Reshaping a helical minibinder against a bacterial nucleotidyltransferase

The target is a nucleotidyltransferase domain-containing protein from an Anaerolineae bacterium, and the sequence used here may be just one domain of it.

Target sequence: MDRKAIEARRHAYRAALQAELGRLQRVLREVGAQEVYLFGSASRGEDRYGSDLDLLVVLESDLPFVERLALLYRQLLPRVEVDILAYTPAEFARLRESNPLVRRACQEGVRLL

Starting binder, 63 residues: QPEYTDEEIELLEELFLEFQREFGRELVKNGVKNIKEFQEIAGTLYEDFKEEAKERLEERRKQ

Predicted structure:
Amino acid sequence: MDRKAIEARRHAYRAALQAELGRLQRVLREVGAQEVYLFGSASRGEDRYGSDLDLLVVLESDLPFVERLALLYRQLLPRVEVDILAYTPAEFARLRESNPLVRRACQEGVRLL
Amino acid sequence: QPEYTDEEIELLEELFLEFQREFGRELVKNGVKNIKEFQEIAGTLYEDFKEEAKERLEERRKQ
Repeated sequence: MDRKAIEARRHAYRAALQAELGRLQRVLREVGAQEVYLFGSASRGEDRYGSDLDLLVVLESDLPFVERLALLYRQLLPRVEVDILAYTPAEFARLRESNPLVRRACQEGVRLL
Repeated sequence: QPEYTDEEIELLEELFLEFQREFGRELVKNGVKNIKEFQEIAGTLYEDFKEEAKERLEERRKQ
């Protein structure tokens, strides 16, 4: 495979991810997200599922954890494979000390919002 | 009192992440091109996820 063609595809893919990330951030802001972290799947040891974006979202919600995640996913309508988890501020404050995924997102992630 | 224990949250995190990846694969497989098709697929899969999560939590709480 031509090296130039490989590099062009990687560039296009990254541009698509950046555009989608920008769109997701705008929707997250509109639905009231207070904090958003971008983190990698490296925290799970293997990336067997090929997720392109991993987002941890902090937002107020009266919905149970499961329903909140499902509603948020429908509101975002992701166009790439993305892992999204959403916590209330109270949950986030408690879990960032004890929950391995939340802790690593805070330590290794990039805060976007 | 929290709705779920910390261990239950970890279980739900794993289940939901696996569901999201299955959902992503279904979108690619079916060639979804617009928001309406996406929402229809998401709605069906979301109900399946809710039922599975309920079952797994009940099983966990019996242990």

The site spans a target helix carrying F65, V66, L69, A70, Y73 and R74, a loop from L77 to R79, a strand from V82 to Y87, and a patch around R94, L95 and N99. The binder laid two helices across it. All structures and binding outcomes here are computer predictions, not measurements.

The first mutant was E13V/Q20T, in the binder's first helix. E13 had rested on the target's L85 and hydrogen-bonded to its Y87 and N99. Q20 had touched the target's Y73, D83 and I84, bonding to the I84 backbone. The pair underperformed the starting design in silico, and the model could not place it reliably. Shorter side chains may have failed to reach those partners, though neither mutation was tested alone.

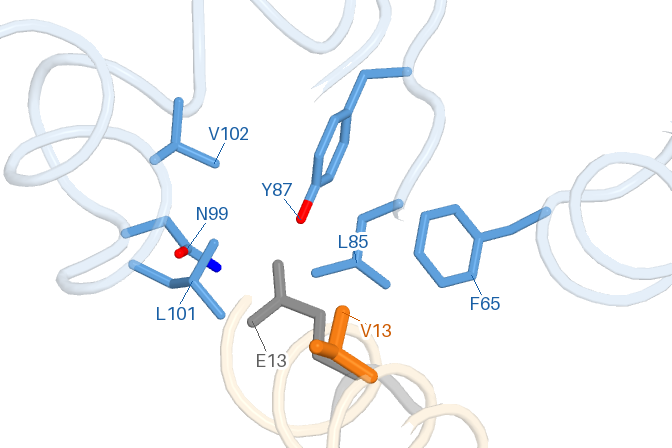
E13V overlaid on the earlier pose near target L85, Y87 and N99, with the old side chain gray, the new one orange and target residues blue. Throughout, dashed lines are the polar contacts of just the one model drawn; the discussion ignores those that don't recur across predictions.

F16K/Q39M changed a residue in each helix. F16 had leaned on the target's L69 and A70, and Q39 on its L77. This mutant also underperformed in silico, and its position on the target was uncertain. A charged lysine facing a greasy patch is the likelier cause, but M39 may have contributed.

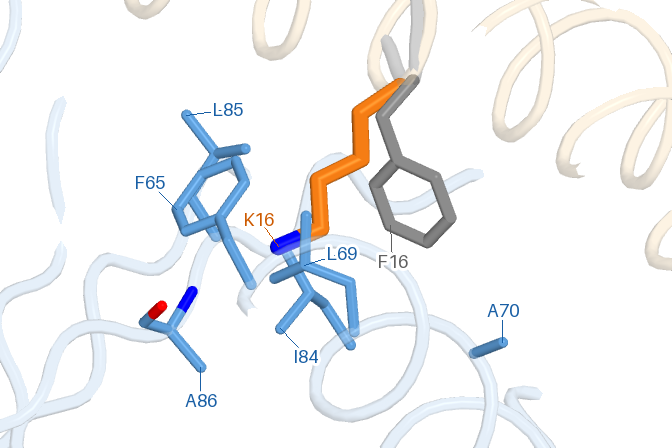
F16K overlaid on the earlier pose, with target F65, L69 and A70.

I9K replaced a first-helix isoleucine that sat against the target's F65 and L95. In silico it underperformed the start, with no dependable binding arrangement. Those nonpolar neighbors probably offer little to compensate a charged amine for leaving water.

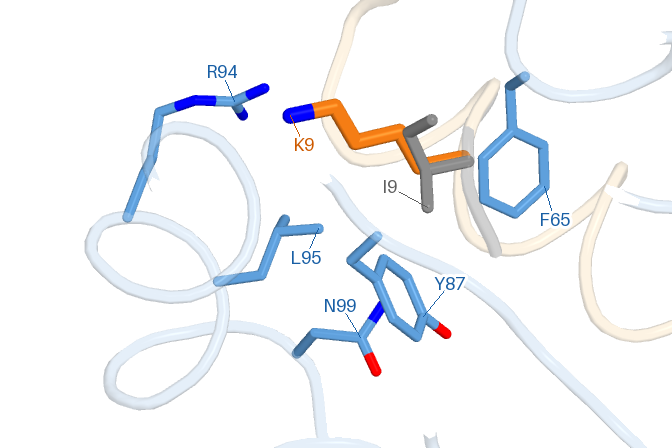
I9K overlaid on the earlier pose, with target F65, R94 and L95.

E13Q took the charge off the glutamate that met the target's L85, Y87 and N99. It outperformed the start in silico and became the best design so far. Glutamine kept the same contacts and hydrogen bonds, so they do not explain the gain. A neutral amide may simply be easier to bury beside a leucine.

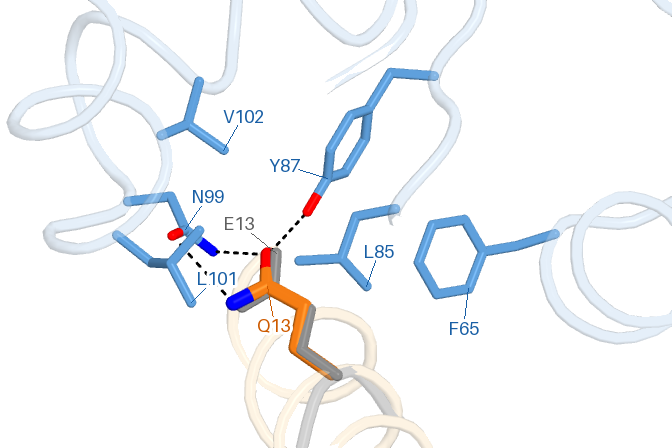
E13Q beside target L85, Y87 and N99.

Building on Q13, the next mutant was L12I/K50V. L12 had touched the target's F65 and V66, and K50, in the second helix, had touched that same V66. Together the mutations outperformed the best design so far in silico, and both were kept. The new residues retained those partners, while the binder's K54 gained a salt bridge to the target's E67. Valine against valine seems a natural match, but the credit cannot be divided.

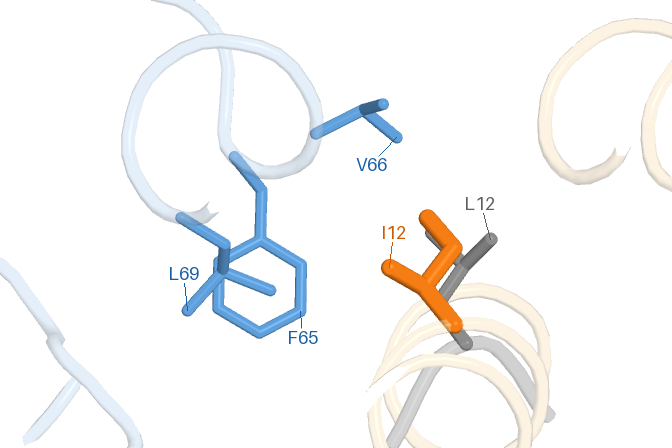
L12I beside target F65, V66 and L69.

I35L/F38R altered the second helix near the target's loop. In the current design, I35 only grazed the target's R79, and F38 had no consistent partner. The mutant outperformed its parent in silico and was carried forward. L35 brushed the target's L77, and R38 sat near its R79. Neighboring positive charges would normally repel, so these contacts leave the improvement unexplained.

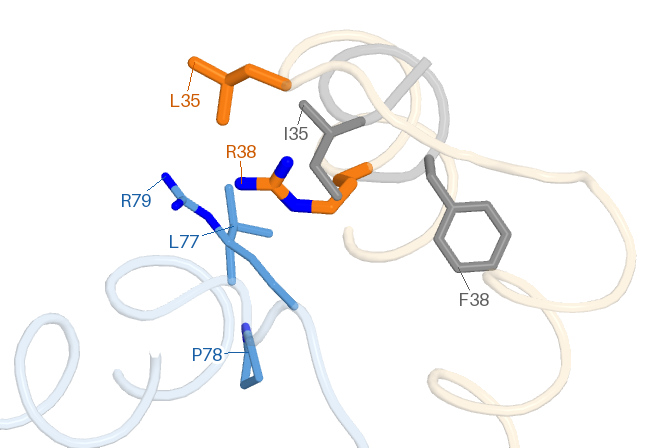
F38R and I35L with target L77, P78 and R79.

F16R/Q20W went back to the first helix. F16 now lay against the target's L69 and Y73, while Q20 still met Y73, D83 and I84 and held its backbone hydrogen bond. In silico, the pair underperformed the best design so far by a wide margin. No trustworthy pose emerged. Arginine brought charge to a hydrophobic surface, and tryptophan may have been too bulky for the glutamine's place; either could account for it.

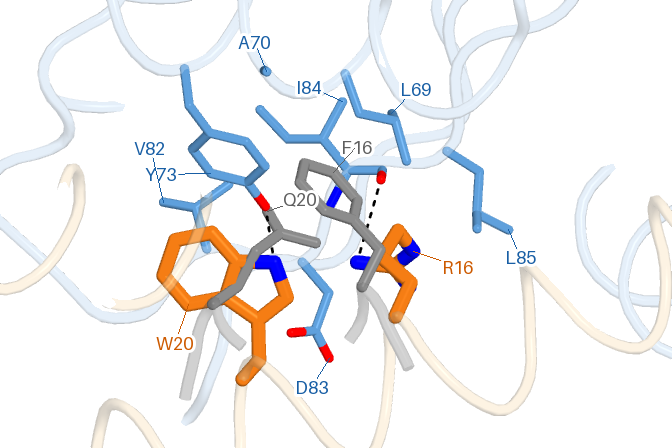
Q20W and F16R with target L69, Y73, D83 and I84.

In E10P/L17F, the outgoing E10 had skimmed the target's S98, N99 and P100, and L17 had rested on its D83 and L85. The result heavily underperformed in silico, and the model could not settle on a placement. Proline lacks the backbone NH that a helix uses for hydrogen bonding, so it may have distorted the first helix. Phenylalanine could also have crowded the target's strand.

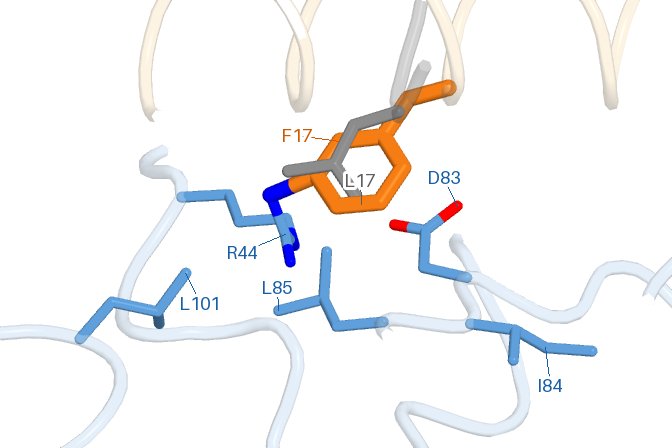
L17F with target D83, I84 and L85.

E10Q/F49H changed the same peripheral glutamate along with F49, a second-helix residue covering the target's V66 and L69. This combination underperformed in silico. Q10 still skimmed the target's N99 and P100, but H49 made no lasting contact, and the binder's F16 traded the target's Y73 for V66. Lost hydrophobic cover at position 49 is a plausible cause, although it was not isolated.

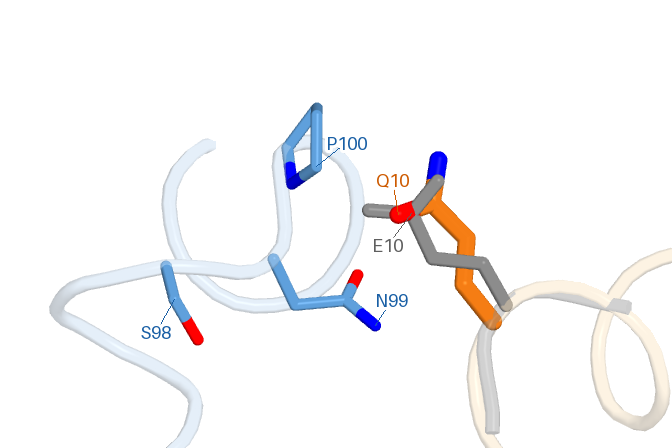
E10Q near target S98, N99 and P100.

I9K was then tried on the updated design, where I9 still touched the target's F65 and L95. Once more it underperformed in silico. Lysine kept F65 but lost L95, and the binder shifted. Despite new contacts with the target's E81 and V82, the binder's D6 lost its salt bridge to R94 and hydrogen bond to S98. Isoleucine apparently helped seat this end of the helix.

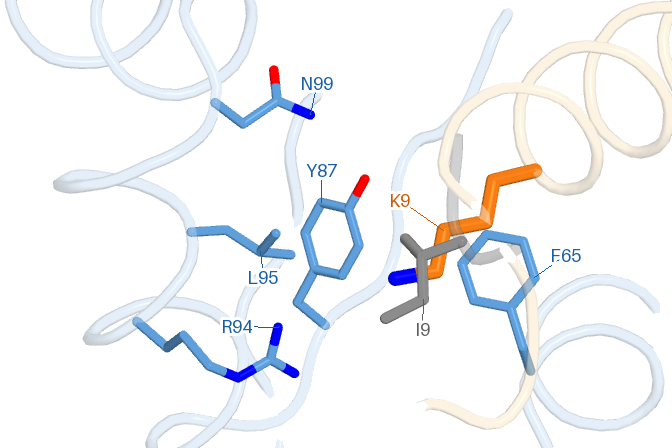
I9K with target F65, R94 and L95.

I9V trimmed one carbon from that isoleucine beside the target's F65 and L95. Even so, the mutant underperformed the best design so far in silico. Valine reached both partners, but the binder's D6 no longer touched L95. Taken with the lysine results, this suggests that the spot rewards a close fit as well as nonpolar chemistry.

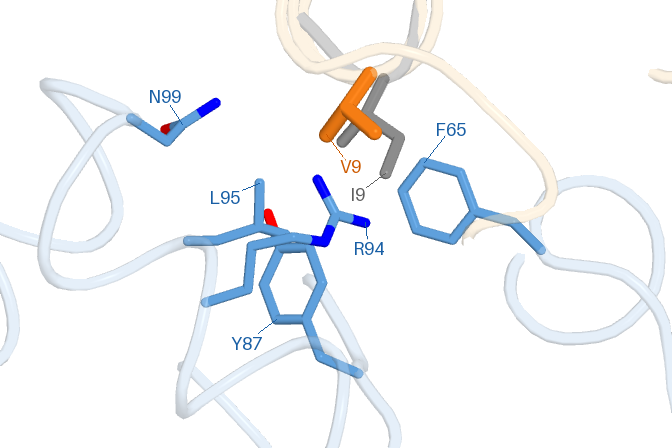
I9V with target F65, Y87 and L95.

Y46M replaced a second-helix tyrosine lying against the target's A70, Y73 and R74. It strongly outperformed its parent in silico and became the best design so far. Methionine kept those neighbors, and the contact changes appeared on the first helix. The binder's I9 and Q13 settled against the target's Y87, and Q13 exchanged its hydrogen bonds to Y87 and N99 for one to the A86 backbone. The binder's I12 let go of the target's V66. A slimmer, flexible side chain may have let both helices seat better.

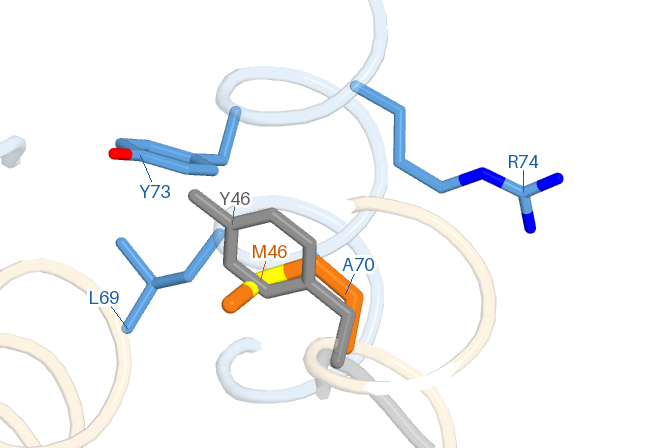
Y46M with target A70, Y73 and R74.

With M46 in place, G43D put an acid where a second-helix glycine had just brushed the target's R74. The mutant performed about the same in silico and was not kept. D43 formed a salt bridge with R74, while the binder's R38 lost a hydrogen bond to the target's L77 backbone and moved away from its R23. These changes may have cancelled, and exposed salt bridges often add little.

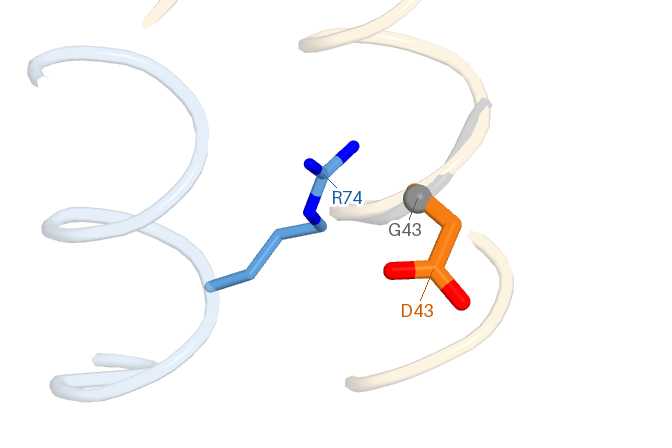
G43D beside target R74.

F16Y/A53L enlarged a residue on each helix. F16 had contacted the target's L69 and Y73, and A53 its V66. The mutant underperformed badly in silico. Y16 touched L69 and L85 on the target, L53 stayed on V66, and the pose moved. The binder's Q13 lost its bond to the target's A86, and D6 its bond to S98. Either the added hydroxyl or the larger leucine may have pushed the binder out of register.

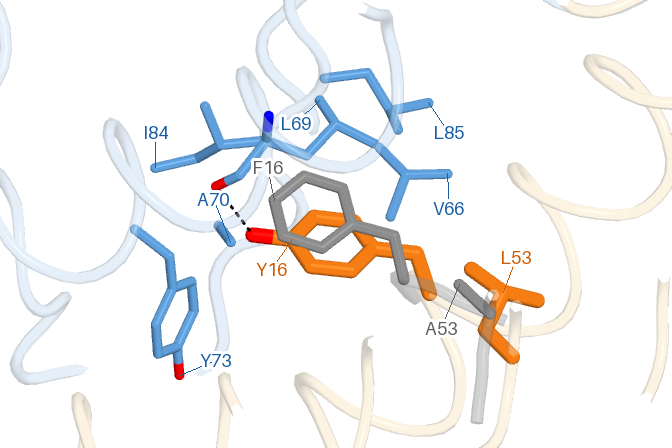
F16Y and A53L with target V66, L69, Y73 and L85.

Y4I changed a tyrosine in the binder's opening loop that leaned on the target's F65. In silico, it roughly matched the best design so far, which stayed in place. Isoleucine also reached F65, though the binder's D6 and R38 lost their hydrogen bonds to the target's S98 and L77. An aromatic ring seems unnecessary here.

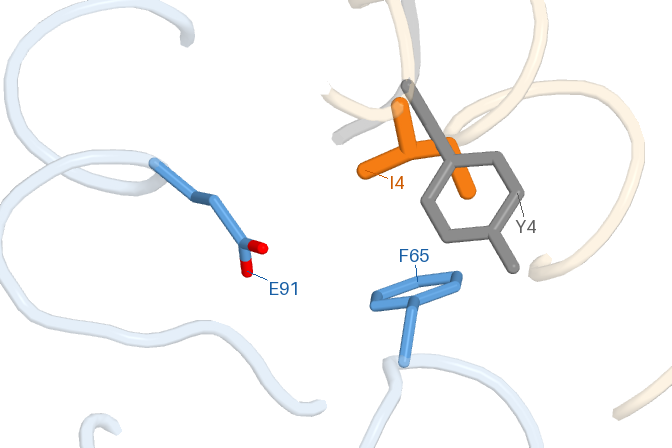
Y4I with target F65 and E91.

Q13F replaced the glutamine that now nestled among the target's F65, L69, L85 and Y87 and bonded to its A86 backbone. The mutant neither outperformed nor underperformed in silico, and Q13 stayed. The binder shifted, putting F13 on the target's D83, I84 and L85 and pulling D6 away from R94, L95 and S98. New packing along the strand may have offset the lost polar contacts.

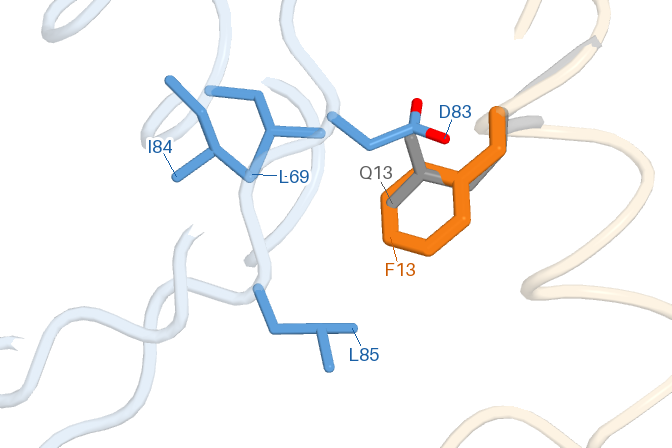
Q13F with the old binder overlaid on the new pose, beside target L69, D83, I84 and L85.

A42G removed a second-helix methyl group that lightly touched the target's R74 and L77. Predicted binding was essentially unchanged, and the mutation was left out. Glycine stayed near both residues, while the binder's F23 gained contact with the target's L77 and its L27 lost the target's R79. The methyl apparently contributed little.

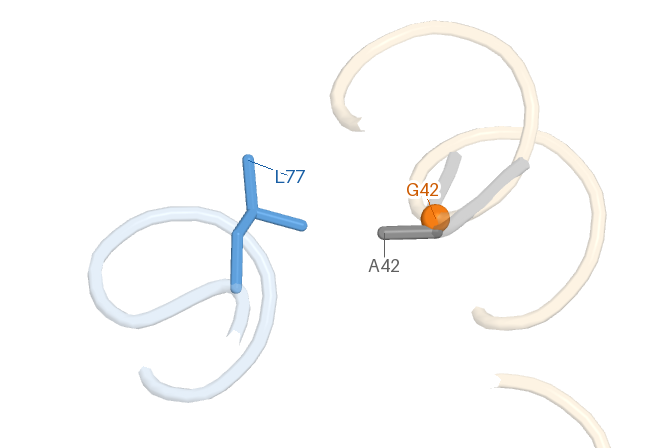
A42G near target L77.

The best design overall was the one that introduced Y46M, carrying L12I/E13Q/I35L/F38R/Y46M/K50V. It far outperformed the start in silico, with a confidently modelled interface.

Final binder: QPEYTDEEIELIQELFLEFQREFGRELVKNGVKNLKERQEIAGTLMEDFVEEAKERLEERRKQ

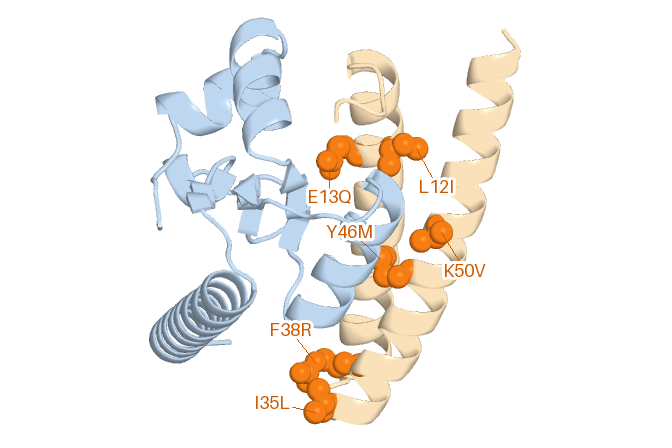
The final complex, with the target pale blue, the binder pale orange and the side chains that differ from the start shown as orange spheres.

The predictions favor a binder that covers the target's F65, V66, L69 and Y73 with well-fitted hydrophobic side chains. On the binder, that means isoleucine at 9 and methionine over tyrosine at 46, both supported by single mutations. I12, F16, L17, F49, V50 and A53 complete the nonpolar face, although they were only tested in pairs.

Along the target's strand, the favored design uses neutral glutamines at 13 and 20 to bond to the backbone of A86 and I84, with phenylalanine tolerated at 13 in a different pose. At the rim, the binder's D6, R21 and K54 pair with the target's R94, D83 and E67. Binder positions 4, 42 and 43 accepted changes without predicted gain.

The predictions argue against lysine or a smaller side chain at 9 and prefer glutamine to glutamate at 13. More tentatively, they warn against charge at 16, histidine at 49, proline in the first helix, replacing Q20, and extra bulk at 16, 17 or 53.